The target was an XRE family transcriptional regulator with the sequence: MSDEKKFDFKKHWLGLSPDEREAFADEAGTTSHYIQTHLTGRRKMPGKRLMDGLFKACRSREWTKSKPELVLFFYDR

The starting binder was a nanobody, numbered here sequentially along its chain: EVQLVESGGGLVQAGGSLRLSCAASGFTFDILLEGWYRQAPGKQRVVVASIDDDGGTYYANSVKGRFTISRDNAKNTVYLQMNSLKPEDTAVYYCARLEVDDGIGIASWGQGTQVTVSS

The two are predicted to dock like this:
């Protein structure tokens, strides 16, 4: 929502190699299959625990420093 | 479903302050995010400030250091303290709540409150 481009979790995720996706998913406390199929494919909304894990993994990779920004991606997609 | 009601808007001179309130009532699912958005005439609604379920906050660059979001869980109310107001802050301010129920996201919006900052 700033003058800069909007945060896009799916773009970041799709840009990862298979090995990087496995590492991301492990850090987030889920599986690469779940992220690919249910979060990006079927647009399922993460609950509190999974959202925290996803945020940890995003922050580690400097995709975002803002948990609200990550939550907004899942609502606005 | 939750209902959200904003209050605290009005006309204020540049440099002044306002405190917006967003009172929530009704049935609540798991809350992931609460926040304030604003919409100036002819422009898109944009996020101003947000607070997550752990108390982490986000502010748009244009309001950092001037606005503070806070939450009082006992009153089921979210606040936006707006200091050092500028004419550019003139907009309708909306509160919003983002909830989740069994993988389904639920967004709820208030009716909006007008903030007008005169020079």
């Amino acid at each position: 929502m700033s003058d800069e481009k909007k945060f896009d979790f799916k773009k970041h995720w799709l840009g990862l190699s298979p090995d990087e996706r496995e590492a991301f998913a492990d850090e987030a406390g889920t599986t690469s299959h779940y992220i690919q199929t249910h979060l990006t494919g079927r647009r399922k909304m993460p609950g509190k625990r999974l959202m925290d894990g996803l945020f940890k993994a995003c922050r580690s990779r400097e995709w975002t420093k803002s948990k609200p920004e990550l939550v907004l991606f899942f609502y606005d997609r | 479903e939750v209902q959200l009601v904003e209050s605290g808007g009005g006309l204020v001179q540049a440099g002044g302050s306002l405190r917006l309130s967003c009172a929530a009532s009704g049935f609540t699912f798991d809350i992931l995010l609460e926040g304030w958005y604003r919409q100036a005439p002819g422009k898109q609604r944009v996020v101003v400030a947000s607070i997550d379920d752990d108390g982490g906050t986000y502010y748009a660059n244009s309001v950092k250091g001037r606005f503070t979001i806070s939450r009082d869980n006992a009153k089921n109310t979210v606040y936006l303290q707006m200091n050092s107001l500028k004419p550019e802050d003139t907009a309708v301010y909306y509160c919003a709540r983002l909830e989740v129920d069994d993988g389904i996201g639920i967004a709820s919006w208030g009716q909006g409150t007008q903030v007008t900052v005169s020079s």

All structures and effects described here were computed, and none came from a binding experiment.

The first design carried D52A in CDR2 and was expected to enhance affinity. Like the aspartate it replaced, binder Ala52 rested against target Lys67 and Pro68. Nearby, binder Asp54 exchanged its salt bridge to Lys67 for simple packing and no longer sat close to the like charge of the target's own Asp52. Thinning this acidic cluster, or placing a small nonpolar group beside the proline, may have accounted for the gain. This design became the baseline.

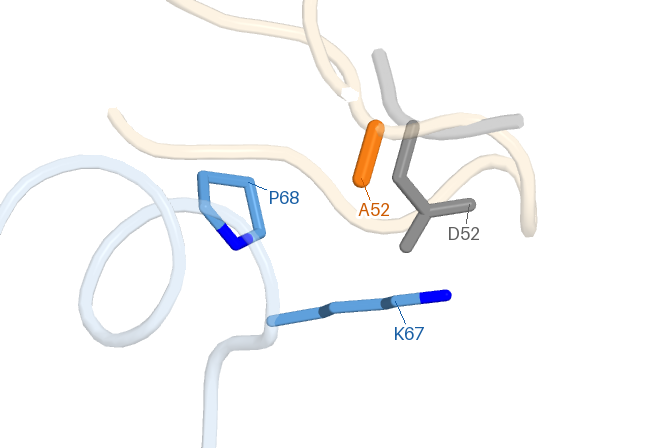
D52A beside target Lys67 and Pro68, with the old side chain in gray, the new one in orange and target residues in blue. In every panel, a dashed line is a polar contact in that particular model; the text counts only contacts that most of the models share.

A52W+G105S was expected to reduce affinity sharply and was not kept. In the baseline, binder Ala52 lay against target Lys67 and Pro68, while binder Gly105 only grazed target Met45. The variant could not be placed reliably on the target. Tryptophan may have been too bulky for the alanine's site, but the effects of the two changes could not be separated.

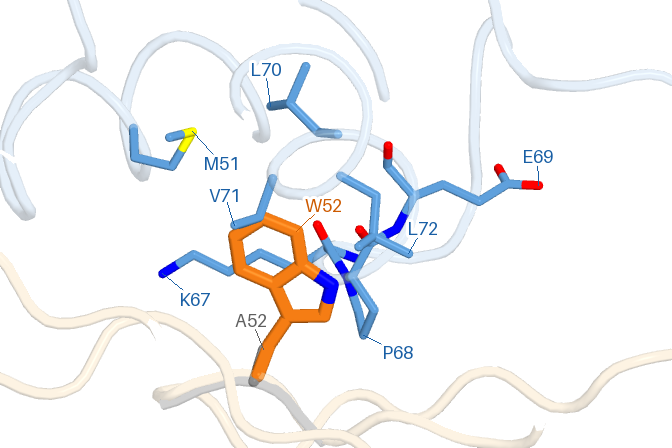
A52W laid onto the baseline pose, with target Met51 and Lys67 through Leu72.

With D30Q in CDR1, predicted affinity stayed about the same. Binder Asp30 had packed against target Lys48, and glutamine kept that contact while adding a hydrogen bond to the lysine's backbone. The new bond may only have compensated for removing a negative charge near a positive one. The baseline retained Asp30.

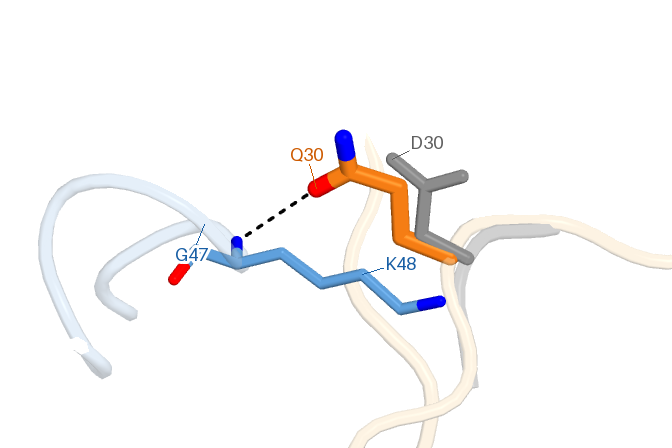
D30Q with target Gly47 and Lys48.

The next design, Y58L+G103N, was expected to enhance affinity. Binder Leu58 preserved the tyrosine's packing against target Pro68 and Glu69 but gave up its hydrogen bond to target Glu4. In CDR3, Asn103 kept the glycine's backbone-to-backbone hydrogen bond with target Met45, added a side-chain bond to that residue's backbone and met target Lys44. Elsewhere, binder Leu32 traded contact with Met45 for target Tyr75, which binder Ala107 no longer touched. The asparagine amide plausibly secured the target loop, although neither change was tested alone. Both entered the baseline.

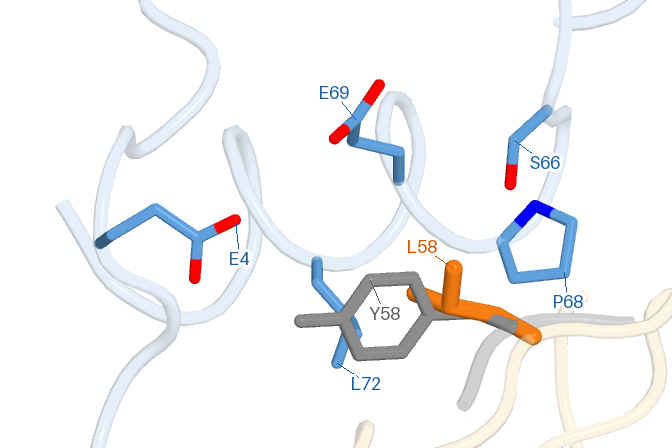
Y58L with target Glu4, Ser66, Pro68, Glu69 and Leu72.

A large reduction in affinity was predicted for L32I in CDR1. Binder Leu32 had touched target Lys48, Val71 and Tyr75, whereas isoleucine reached only Lys48 and Val71. The backbone hydrogen bond from binder Glu99 to Tyr75 also disappeared, and new packing of binder Leu98 against target Met45 and binder Ala107 against Tyr75 did not compensate. Isoleucine branches closer to the backbone than leucine, so shape appeared to matter here beyond hydrophobicity. Leu32 was kept.

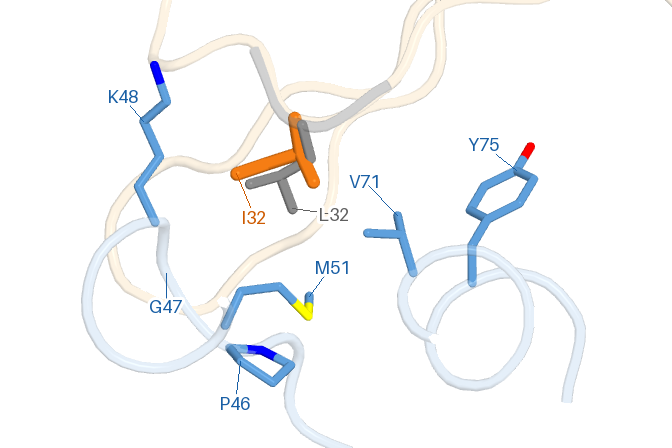
L32I among target Pro46, Gly47, Lys48, Met51, Val71 and Tyr75.

L33E, at the neighboring position, was expected to reduce affinity greatly. Binder Leu33 had covered a nonpolar patch formed by Pro68, Val71 and Leu72 on a target helix, and with glutamate no dependable model of the complex emerged. Burying a carboxylate among these side chains would probably strip it of water without offering a polar partner. The change was discarded.

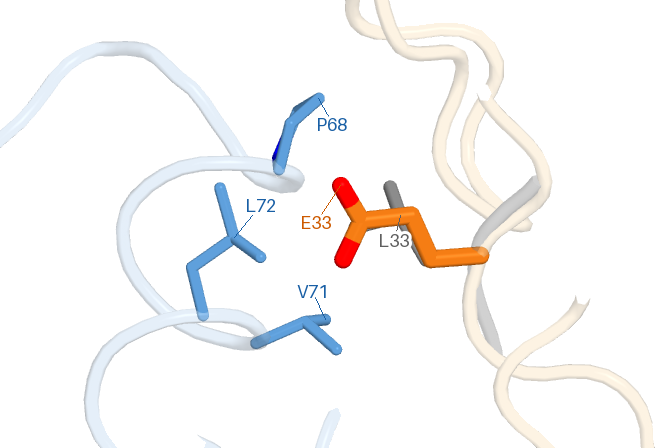
L33E laid onto the baseline pose, with target Pro68, Val71 and Leu72.

The CDR2 change T57V left expected affinity essentially unaltered. Threonine and valine both lay at the margin of the interface, scarcely reaching target Ser66 and Pro68, so swapping a hydroxyl for a methyl group presumably mattered little. A backbone hydrogen bond appeared between binder Asn61 and target Glu4 without evident benefit, and the baseline stood.

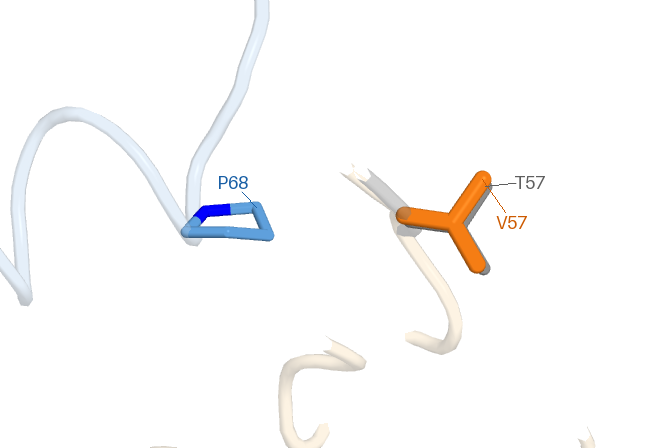
T57V near target Pro68.

For I106W in CDR3, no appreciable shift in affinity was predicted. Despite its size, tryptophan made only the same glancing contact with target Tyr75 as isoleucine. Binder Leu32 shifted its packing from Tyr75 to target Met45, and Tyr75 gained contact with binder Ala107 while losing its hydrogen bond with binder Glu99. These rearrangements had little net effect, and Ile106 remained.

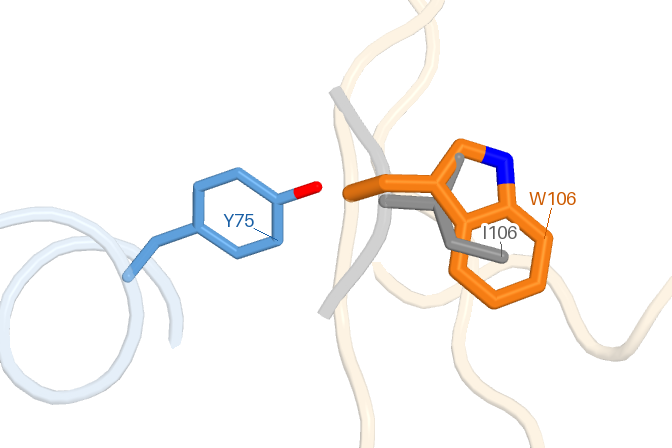
I106W near target Tyr75.

L98F, also in CDR3, was expected to enhance affinity. Both leucine and phenylalanine packed against target Tyr75, but the aromatic ring probably offered the tyrosine a broader, flatter surface. The backbone hydrogen bond between binder Asn61 and target Glu4 appeared again; since it had brought no gain with T57V, the ring was the likelier explanation. Phe98 was carried into the baseline.

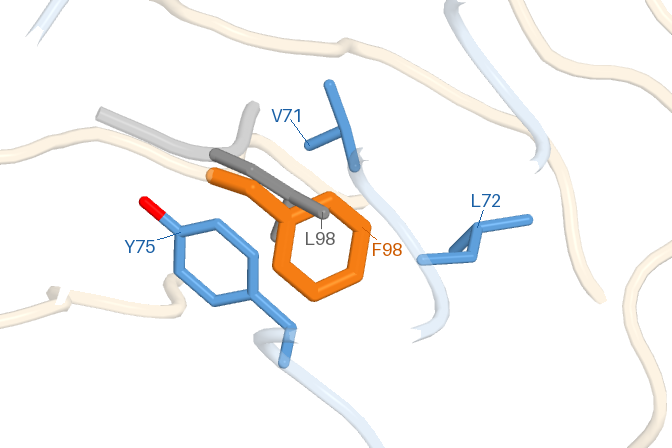
L98F with target Val71, Leu72 and Tyr75.

At the same position, F98V was expected to reduce affinity substantially. Valine still touched target Tyr75, but the tyrosine lost its packing with binder Leu32 and its hydrogen bond with binder Glu99. Leu32 met target Met45 instead, and binder Ala107 met Tyr75. The same rearrangement had been tolerated with I106W, which pointed to the smaller side chain as the main cause and agreed with the preference for phenylalanine over leucine. The baseline kept Phe98.

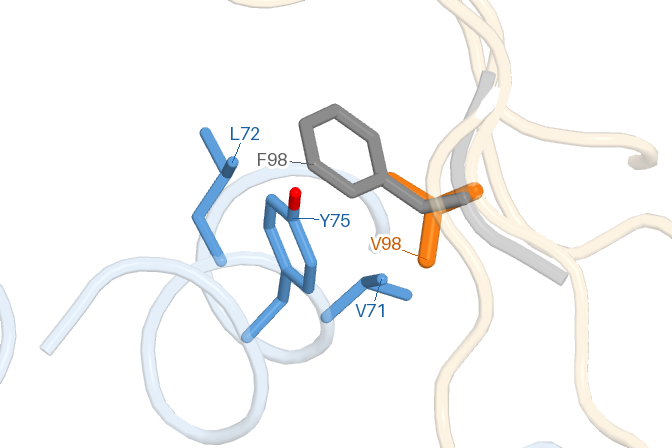
F98V with target Val71, Leu72 and Tyr75.

Combining L33M+A52Q strongly reduced predicted affinity. Binder Leu33 and Ala52 had both rested on target Pro68, the former also reaching Val71 and Leu72 and the latter Lys67. The variant yielded no trustworthy binding arrangement, so its contacts could not be read. Two longer, more flexible side chains may have crowded this end of the helix, though either change alone could have been responsible. Neither was adopted.

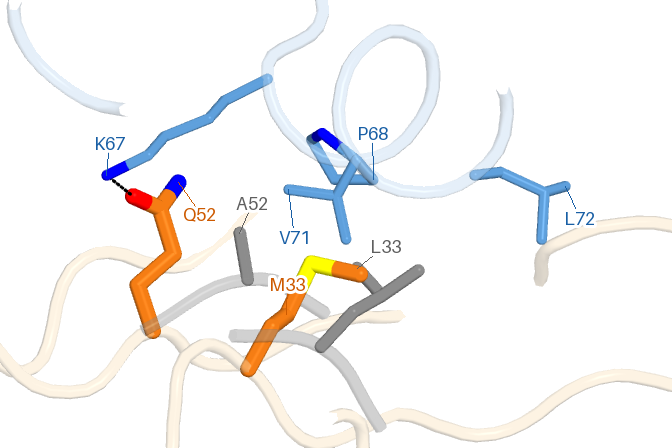
L33M+A52Q with target Lys67, Pro68, Val71 and Leu72.

The design carrying G105L was expected to reduce affinity by a wide margin. Binder Gly105 had only brushed target Met45 and Tyr75, and leucine packed against both. However, Tyr75 lost its contacts with binder Leu32 and Glu99, and the bond from binder Asn61 to target Glu4 disappeared. The added bulk may have displaced better packing, or CDR3 may have needed the backbone freedom of glycine. Gly105 stayed in place.

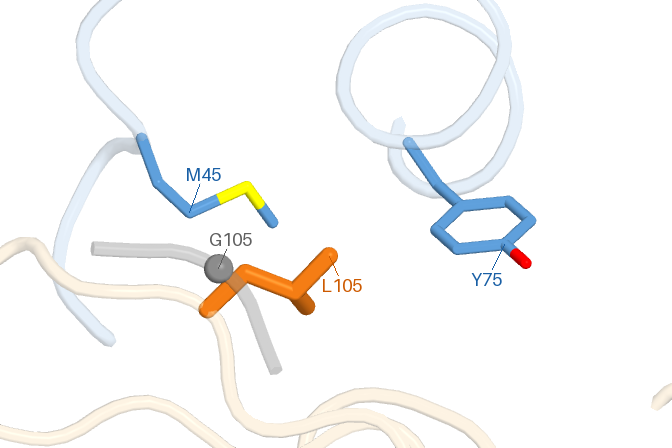
G105L with target Met45 and Tyr75.

V100N was predicted to leave affinity roughly where it was. Binder Val100 had lain against target Met45 and Gly47. Asparagine kept the Gly47 contact and formed hydrogen bonds to target Tyr75 and the backbones of Met45 and Pro46, while binder Tyr37 came against target Asp76. In exchange, binder Leu32, Asp53 and Asn61 lost interactions with target Val71, Lys48 and Glu4, respectively. These losses and the cost of desolvating an amide may have offset the new bonds. Val100 was retained.

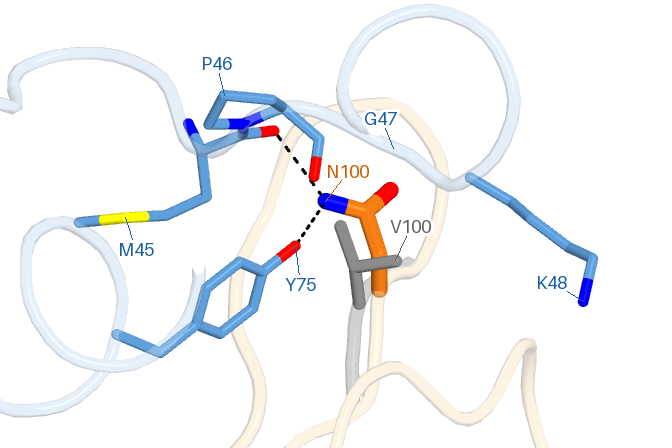
V100N with target Met45, Pro46, Gly47, Lys48 and Tyr75.

L33R+D54Q was expected to reduce affinity severely. In the baseline, binder Leu33 sat on target Pro68, Val71 and Leu72, and binder Asp54 touched target Lys67; the variant's position on the target was too uncertain to interpret. A charged arginine on the nonpolar patch was a plausible cause, in line with L33E, but a contribution from D54Q could not be excluded. Both changes were set aside.

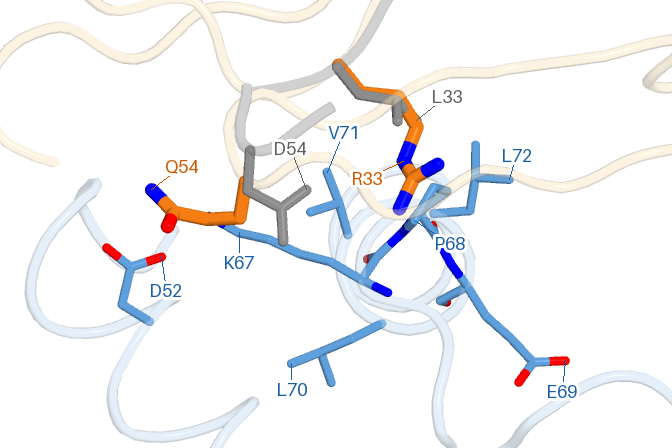
L33R+D54Q laid onto the baseline pose, with target Asp52 and Lys67 through Leu72.

D30T made little difference to expected affinity. Threonine hardly reached target Lys48, against which binder Asp30 had packed, and binder Asp53 also lost contact with that lysine. These particular contacts therefore seemed to contribute little, and the baseline was unchanged.

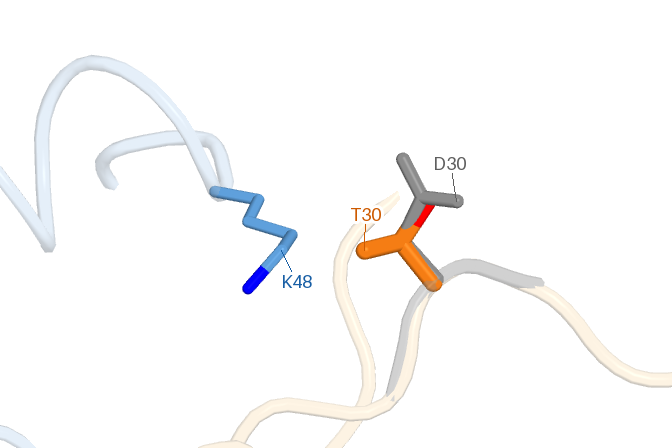
D30T near target Lys48.

Affinity was expected to remain about level with D30G+S50L. Glycine gave up most of the contact between binder position 30 and target Lys48. Binder Ser50 had only skirted target Pro68 and Leu72, whereas leucine packed against Leu72. The changes may have cancelled, although the earlier tolerance at position 30 suggested that neither had much effect. They were not carried forward.

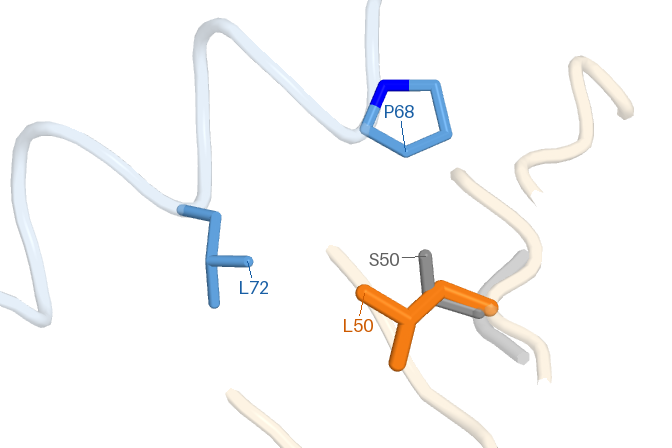
S50L with target Pro68 and Leu72.

The best design overall was D52A+Y58L+L98F+G103N. Its interface was modelled with confidence, and together its changes were expected to enhance affinity greatly over the starting nanobody.

Its sequence was: EVQLVESGGGLVQAGGSLRLSCAASGFTFDILLEGWYRQAPGKQRVVVASIADDGGTLYANSVKGRFTISRDNAKNTVYLQMNSLKPEDTAVYYCARFEVDDNIGIASWGQGTQVTVSS

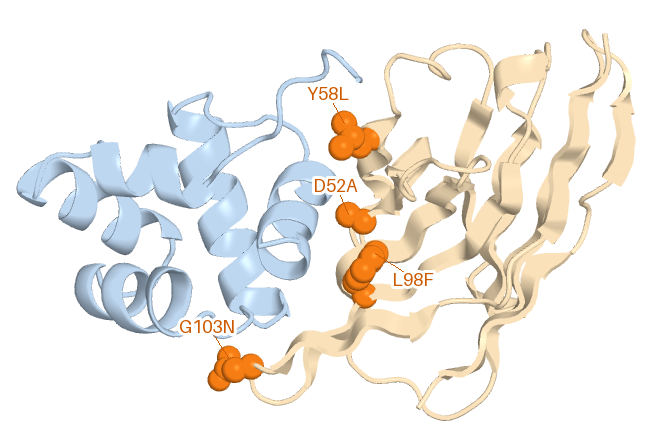
The final complex, with the target in pale blue, the binder in pale orange and the side chains changed by D52A+Y58L+L98F+G103N as orange spheres.

Taken together, the predictions favored closely fitted nonpolar side chains along the target's helical surface: binder Leu33 on Pro68, Val71 and Leu72, binder Leu32 spanning Lys48, Val71 and Tyr75, and an aromatic Phe98 against Tyr75. Beside target Lys67 and Pro68, they favored a small, uncharged residue at binder position 52, with binder Asp53 supplying a salt bridge to the lysine. Binder Leu58 near Pro68 and Asn103, hydrogen bonded to the backbone of target Met45, were favored as a pair.

The changes tried at binder positions 30, 50, 57, 100 and 106 offered no predicted advantage, even where they added contacts. The predictions argued against charge at position 33, isoleucine at 32, a small side chain at 98 and bulk at 105. Larger residues at 52 also looked unfavorable, though they were tested only alongside other changes.